The target is a UspA domain-containing protein from the Terrabacteria group, with this sequence: MFKNILLPYDFENDFSAIPDYLEKVTDEDSVVVIYHVVTENDLAISVKYYNKHKEDIIREKEKKLTPFLRELEKRDIQYKIDVDFGHIKDTILEKITSGDINNGEFDLVIMSNHRVDLNIKHVLGDVTHKIAKRSSVPVLIVK

The starting design is a minibinder of 72 residues: NKEVAIMVDSKEALKLAGFSPEWVKRIMDLLREAGFVVKRIFVPGSDAVNLLVIPKDNEEIRKDLNVKELPD

Structure prediction before any mutation:
């Protein structure tokens, strides 16, 4: 079983299949790090037009995760939420390299692919493609 | 609504993280024990080890995929 799993999460993809995959690859000792990157553009918009601080943005993203978190909790999957700000691809790759501060090195990255197409020959999304090519850790891409 | 996964293990992961061909086999065995059908596949333009990972109870979707499977 995988023990320290990175799950890059975005709110524009379908993650409904992910809990079932996680249940199969985890056990009671495993922790899933749900990792969301807020882009510099989204940060700038939130600050300039909505007078938000980073803490407000983080809290909002955590609230948006609630339905997904409930699906993990139904399956007794342990998780933590981590939110950073930066360029999506580079920030995720740095996280893979650095590991989690509490749980150490990741042994698996799970990603949801943007395309809902059963044809595997289809081009991967830009983020998924970059991560899959550059990751120092195996990447499981759920389509 | 049947889901399929591809596991990618890049050459950089093999080099930097201490992954070896034996590590790839251990990953495949672990996934098979977890209840997946696992096949090594060819992905054009990829220099990584690519694995098709399908839950055993969803294996019938494999017939609908148009992929080149490789020997383990």
């Amino acid at each position: 079983m995988f023990k320290n799993i990175l799950l890059p999460y975005d709110f524009e993809n379908d993650f409904s299949a992910i809990p079932d995959y996680l249940e199969k690859v985890t056990d009671e000792d495993s922790v899933v790090v749900i990792y969301h990157v807020v882009t510099e553009n989204d940060l700038a918009i939130s600050v300039k037009y909505y007078n938000k601080h980073k803490e407000d943005i983080i809290r909002e993203k955590e609230k948006k995760l609630t339905p997904f978190l409930r699906e993990l909790e139904k399956r007794d999957i342990q998780y933590k939420i981590d939110v950073d700000f930066g360029h999506i691809k580079d920030t995720i790759l740095e996280k893979i390299t650095s590991g989690d501060i509490n749980n150490g090195e990741f042994d698996l990255v799970i990603m949801s692919n943007h395309r809902v197409d059963l044809n595997i020959k289809h081009v991967l999304g830009d983020v998924t493609h970059k991560i899959a090519k550059r990751s120092s850790v195996p990447v499981l891409i759920v389509k | 609504n049947k889901e399929v996964a591809i596991m990618v293990d890049s050459k950089e992961a093999l080099k930097l993280a201490g992954f070896s061909p034996e590590w790839v086999k251990r990953i495949m065995d672990l996934l098979r024990e977890a209840g997946f059908v696992v096949k090594r596949i060819f992905v054009p333009g990829s220099d990584a080890v690519n694995l098709l990972v399908i839950p055993k109870d969803n294996e019938e979707i494999r017939k609908d995929l148009n992929v080149k499977e490789l020997p383990d």

The binder lays its first strand alongside the target's last. Binder V4, I6 and V8 make backbone hydrogen bonds with target K143, I141 and V139, while A5 and M7 between them rest against target L140. Binder F36 and P55 meet the target helix carrying Y21, and the binder's second helix covers target F2. All structures and outcomes here are computed predictions, with nothing measured. Each trial changes the best binder so far, called the incumbent.

What does E3→I do to a loop glutamate that rests on target A17 and hydrogen-bonds through its backbone to target Y21? The variant is expected to be a weaker binder. It has no reliably predicted pose, so contacts cannot explain the result, though a branched, oily side chain may suit this loop poorly.

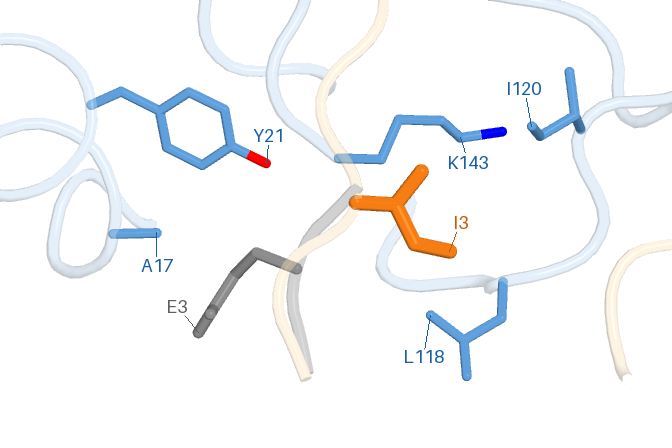
E3→I overlaid on the incumbent's pose, with the old side chain gray, the new one orange, and target residues including A17 and Y21 blue. Each close-up shows one of several predicted models, with close polar atoms joined by dashes; the discussion ignores those that don't recur across predictions.

Binder A5 points from the first strand toward target Y21, L140 and V142, so how does A5→M fare? A weaker binder is expected, and its placement is uncertain. Methionine matches these hydrophobic neighbours in chemistry, but probably needs more room than the paired strands leave.

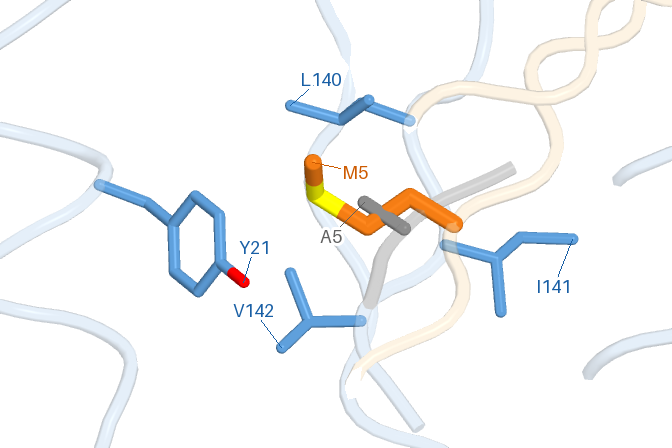
A5→M beside target Y21, L140 and V142.

What about L31→I, in the second helix, where leucine only grazes target F2 and V25? This is expected to give a weaker binder, with no dependable pose. Isoleucine branches closer to the backbone, which may disturb the helix or the binder's own packing.

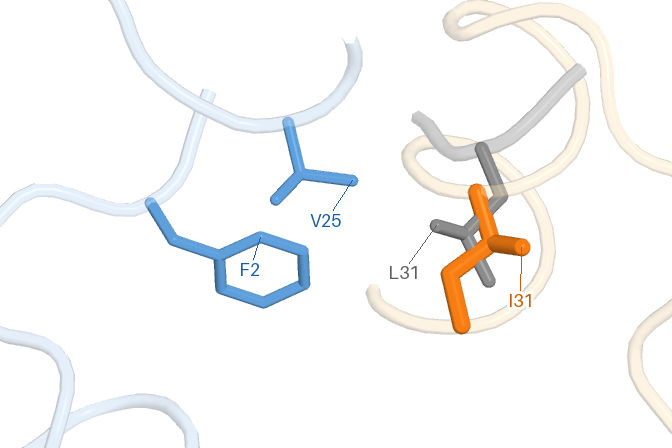
L31→I near target F2 and V25.

What happens with V4→Y/D57→E, where the valine pairs its backbone with target K143 and the loop aspartate has no lasting partner? The pair is expected to make a much stronger binder, and becomes the incumbent. Y4 keeps the backbone pairing, lies against target K143 and gains a backbone hydrogen bond to target Y21, while E57 forms a salt bridge with target K24. Binder E3 loses its bond to Y21, and binder I6 and V67 leave target I120. The ring's broad surface and the glutamate's longer reach could both help, and this trial cannot separate them.

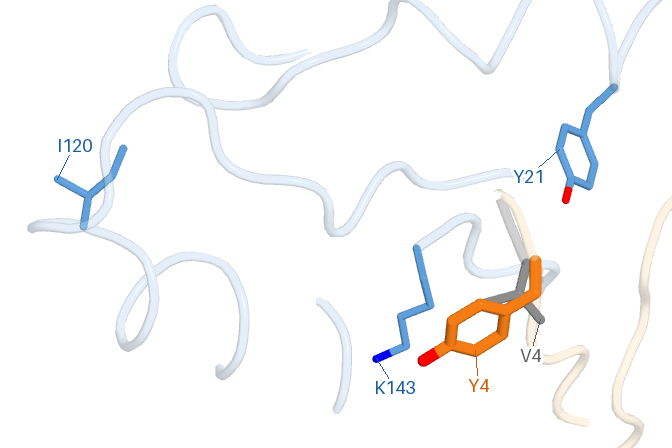
V4→Y with target Y21, I120 and K143.

How does A5→R play out at the alanine facing target Y21, L140 and V142? The expectation is a much weaker binder, for which no clear pose emerges. Arginine would presumably crowd the site and bury a charge among hydrophobic side chains.

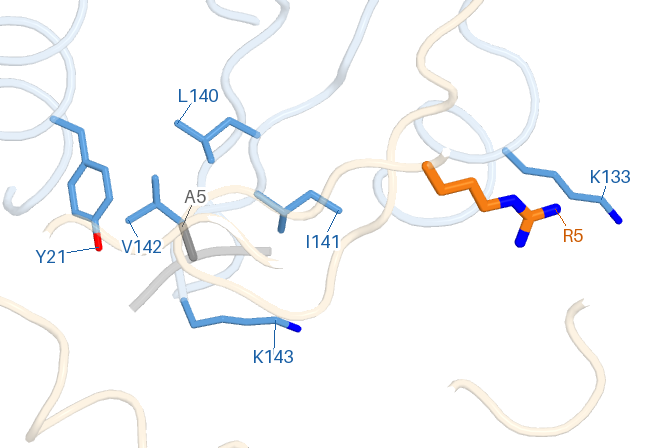
A5→R overlaid on the incumbent's pose, near target Y21, L140 and V142.

Farther along the strand, binder M7 lies on target P138 and L140, so what follows from M7→I? The variant is expected to be a weaker binder. Isoleucine touches the same residues, and binder S10 adds contact with target S135, so the contacts alone do not explain the decline. Flexible methionine may simply follow this surface more closely.

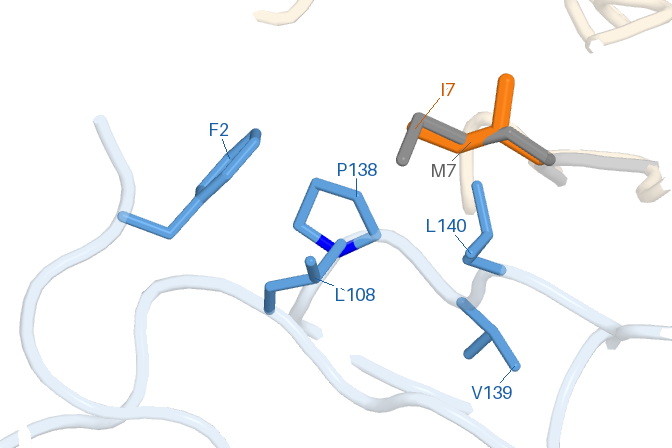
M7→I against target P138 and L140.

And if A5→L replaces the alanine's methyl group against target Y21, L140 and V142? A much weaker binder is expected, without a trustworthy pose. Since leucine is uncharged, bulk looks like the problem it shares with methionine and arginine.

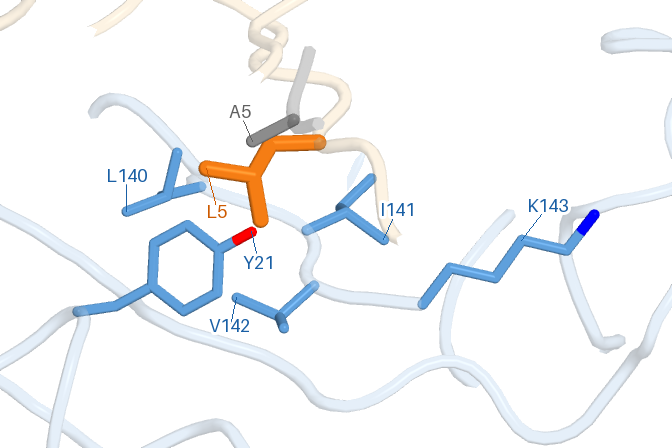
A5→L among target Y21, L140 and V142.

What comes of F36→I, where a ring on the binder's second strand meets target Y21, K24 and V25? This variant is expected to be a much weaker binder and cannot be placed with confidence. The flat ring probably spans that helical patch in a way the shorter isoleucine cannot.

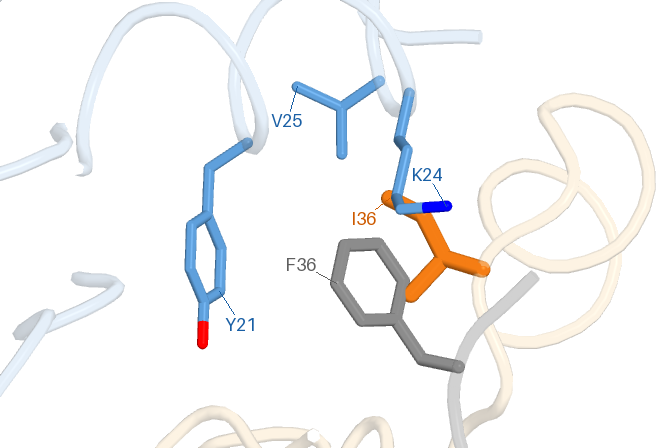
F36→I overlaid on the incumbent's pose, with target Y21, K24 and V25.

Where does A5→V land, adding two methyl groups to the alanine that touches target Y21, L140 and V142? It too is expected to be a much weaker binder, with its pose unresolved. Even this modest enlargement seems to exceed the space available, perhaps pushing the paired strands apart.

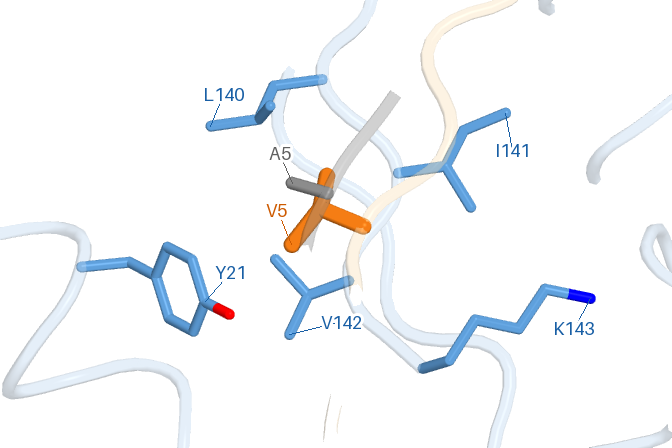
A5→V facing target Y21, L140 and V142.

Binder P55, on the third strand, sits against target Y21, so what is the effect of P55→I? The result is expected to be a much weaker binder, and no reliable arrangement is predicted. Proline both restrains the backbone and fits well against aromatic rings, and either property could matter here.

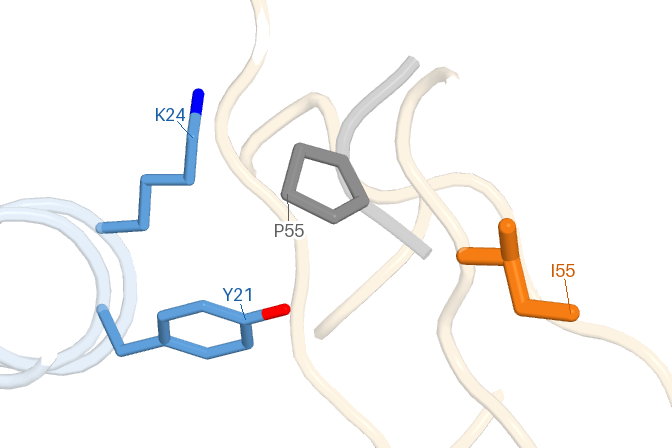
P55→I overlaid on the incumbent's pose, beside target Y21 and K24.

What does E3→G do, given that the glutamate now touches target A17 and lies near the negatively charged target D20? A stronger binder is expected, and the change is carried forward. G3 only brushes target Y21. Relief of charge repulsion may help, but isoleucine also removed the charge and fared worse in the starting design, so glycine's small size or flexibility probably matters too.

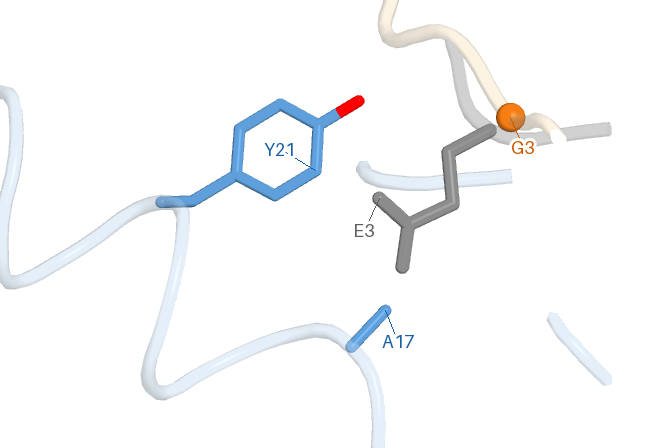
E3→G near target A17 and Y21.

How about L16→K, in the first helix, where leucine leans on target S136? This is expected to be a stronger binder, and it takes over as incumbent. K16 forms a salt bridge with target E105, while binder I27 loses touch with target F2. The new charge pair plausibly offers more than leucine did against a small polar serine.

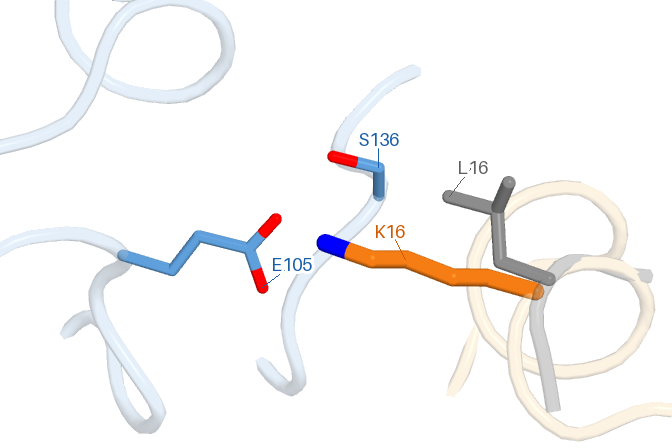
L16→K with target E105 and S136.

What results from V8→I/L30→I, when the valine touches target A132 and pairs with V139, and the helical leucine covers target M1 and F2? Binding is expected to be about the same, so the incumbent stays. I8 keeps its contacts and adds target I141, I30 retains only target F2, and binder I27 returns to F2. The changes may each be neutral, or they may cancel.

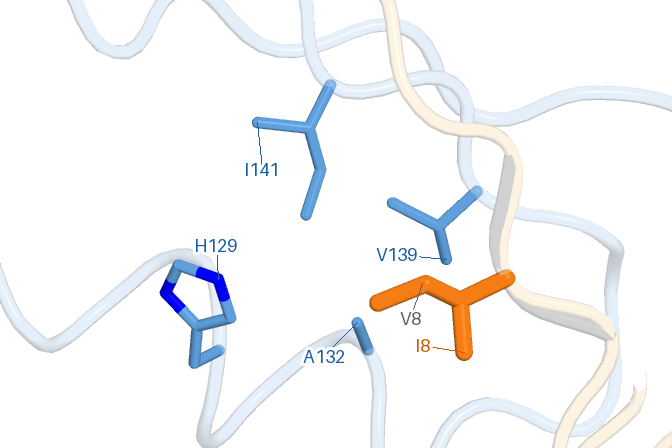
V8→I beside target A132, V139 and I141.

Binder Y4 meets target K143 with both backbone and side chain, so what does Y4→W bring? The variant is expected to be a weaker binder. Tryptophan preserves both interactions and also reaches target L118 and I120, which leaves the decline unexplained by contacts. The larger ring may fit awkwardly, since touching more of a target need not mean fitting it better.

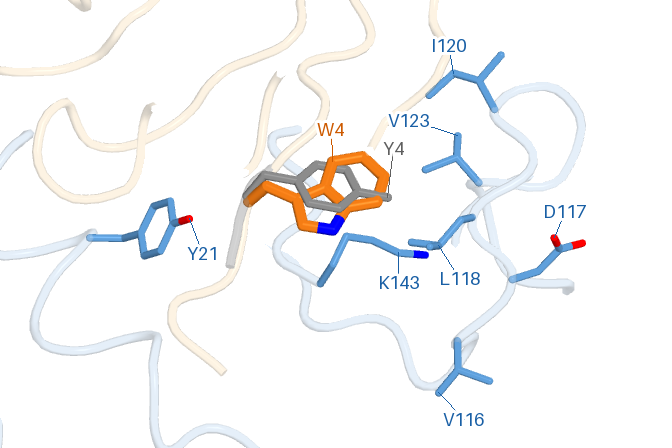
Y4→W among target L118, I120 and K143.

What happens when V8→F puts a ring where valine rests on target A132 and pairs with V139? A much weaker binder is expected. F8 keeps those contacts and adds target I141, and binder I27 regains target F2, much as in the isoleucine variant. The difference may therefore lie in shape, with the ring too bulky for the space beside the strands.

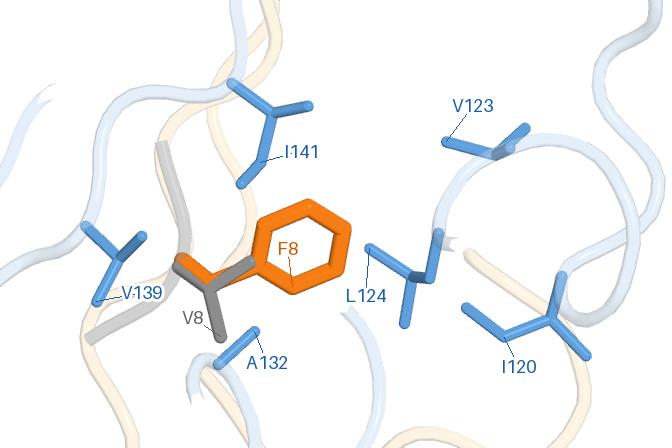
V8→F near target A132, V139 and I141.

How does Y4→R compare with the tyrosine that lies along target K143 and bonds to its backbone? It is expected to be a much weaker binder. R4 keeps those interactions and makes a backbone hydrogen bond to target Y21, but brings a positive charge close to K143. Binder I6, A13 and K16 gain contacts, while binder L30 leaves target M1 and F2. Repulsion and a shifted fit are plausible causes.

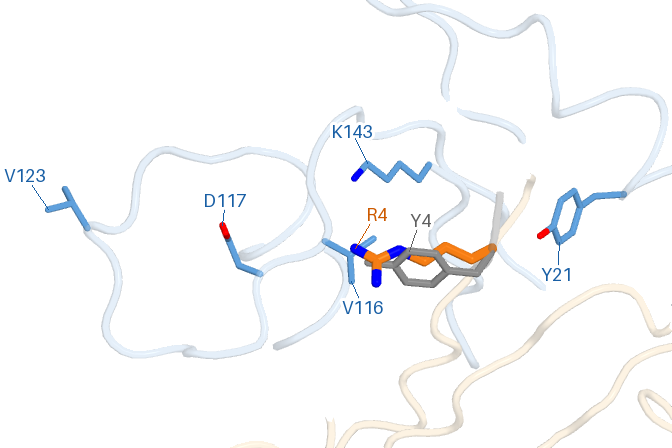
Y4→R with target Y21, V116 and K143.

What does V8→T do, exchanging a methyl for a hydroxyl on the valine beside target A132 and V139? The expected result is a weaker binder. Threonine makes the same contacts, and binder I27 regains target F2. With shape nearly unchanged, the likely cost is placing a polar group in hydrophobic surroundings.

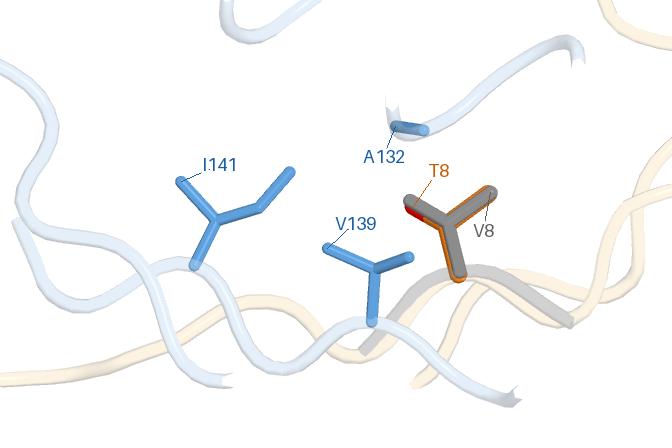
V8→T against target A132, V139 and I141.

Binder E57 forms a salt bridge with target K24, so what follows when E57→R reverses its charge? The variant is expected to bind about equally well, and the incumbent remains. The bridge disappears and R57 merely skims target D20. This suggests the bridge contributes little, and hints that Y4 mattered more in the earlier double change.

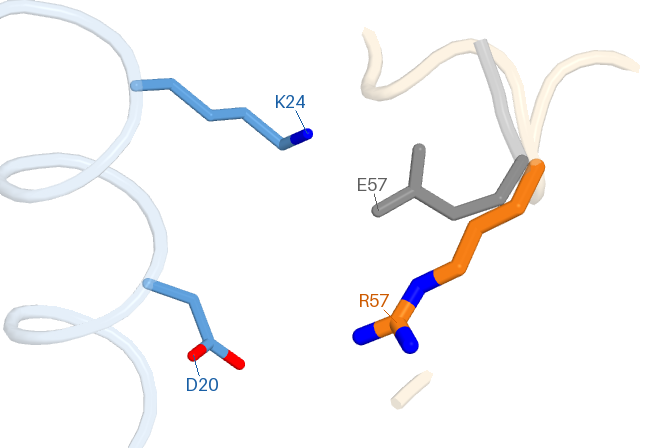
E57→R near target D20 and K24.

What about D9→L, where an aspartate on the first strand scarcely reaches target P138? This is expected to be a stronger binder, and the change is kept. L9 settles against P138, while binder A13 loses contact with target V137. Leucine probably suits proline's nonpolar ring better than a charged group that prefers water.

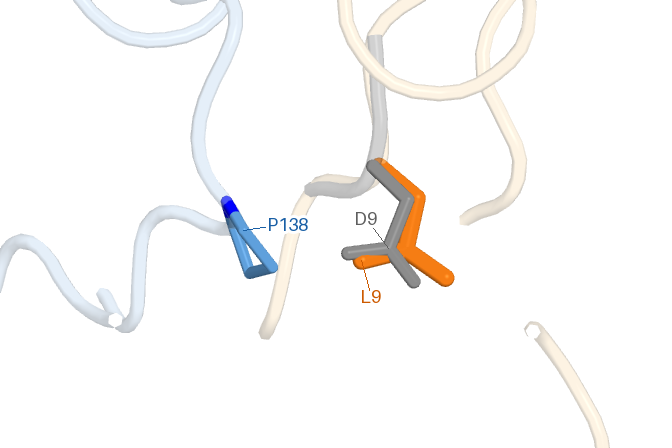
D9→L beside target P138.

The best design overall carries E3→G/V4→Y/D9→L/L16→K/D57→E and is expected to be a much stronger binder than the start, with a confidently predicted interface: NKGYAIMVLSKEALKKAGFSPEWVKRIMDLLREAGFVVKRIFVPGSDAVNLLVIPKENEEIRKDLNVKELPD

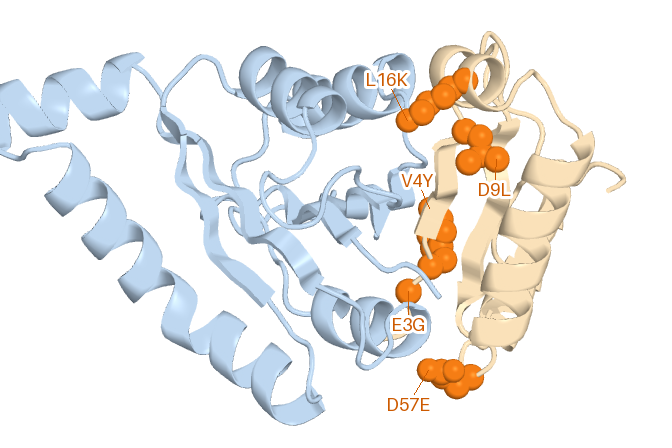
The final complex, with the target pale blue, the binder pale orange, and side chains that differ from the start as orange spheres.

The predictions favor a binder that pairs its backbone at positions 4, 6 and 8 with the target's last strand and surrounds that pairing with closely fitted side chains. Binder position 5 needs to stay small, since every larger replacement for alanine fares worse. Position 8 favors a modest hydrophobic residue such as valine over a ring or a hydroxyl. Methionine at 7 and leucine at 9 suit the surface around target P138, and tyrosine at 4 suits target K143 better than tryptophan or arginine.

Away from the strand, the predictions favor keeping binder F36 and P55 against target Y21, along with leucine at 31, glycine at 3 and a lysine at 16 within reach of target E105. Position 57 tolerates either charge. They argue against crowding the paired strands, putting a positive charge beside target K143, and treating hydrophobic side chains as interchangeable.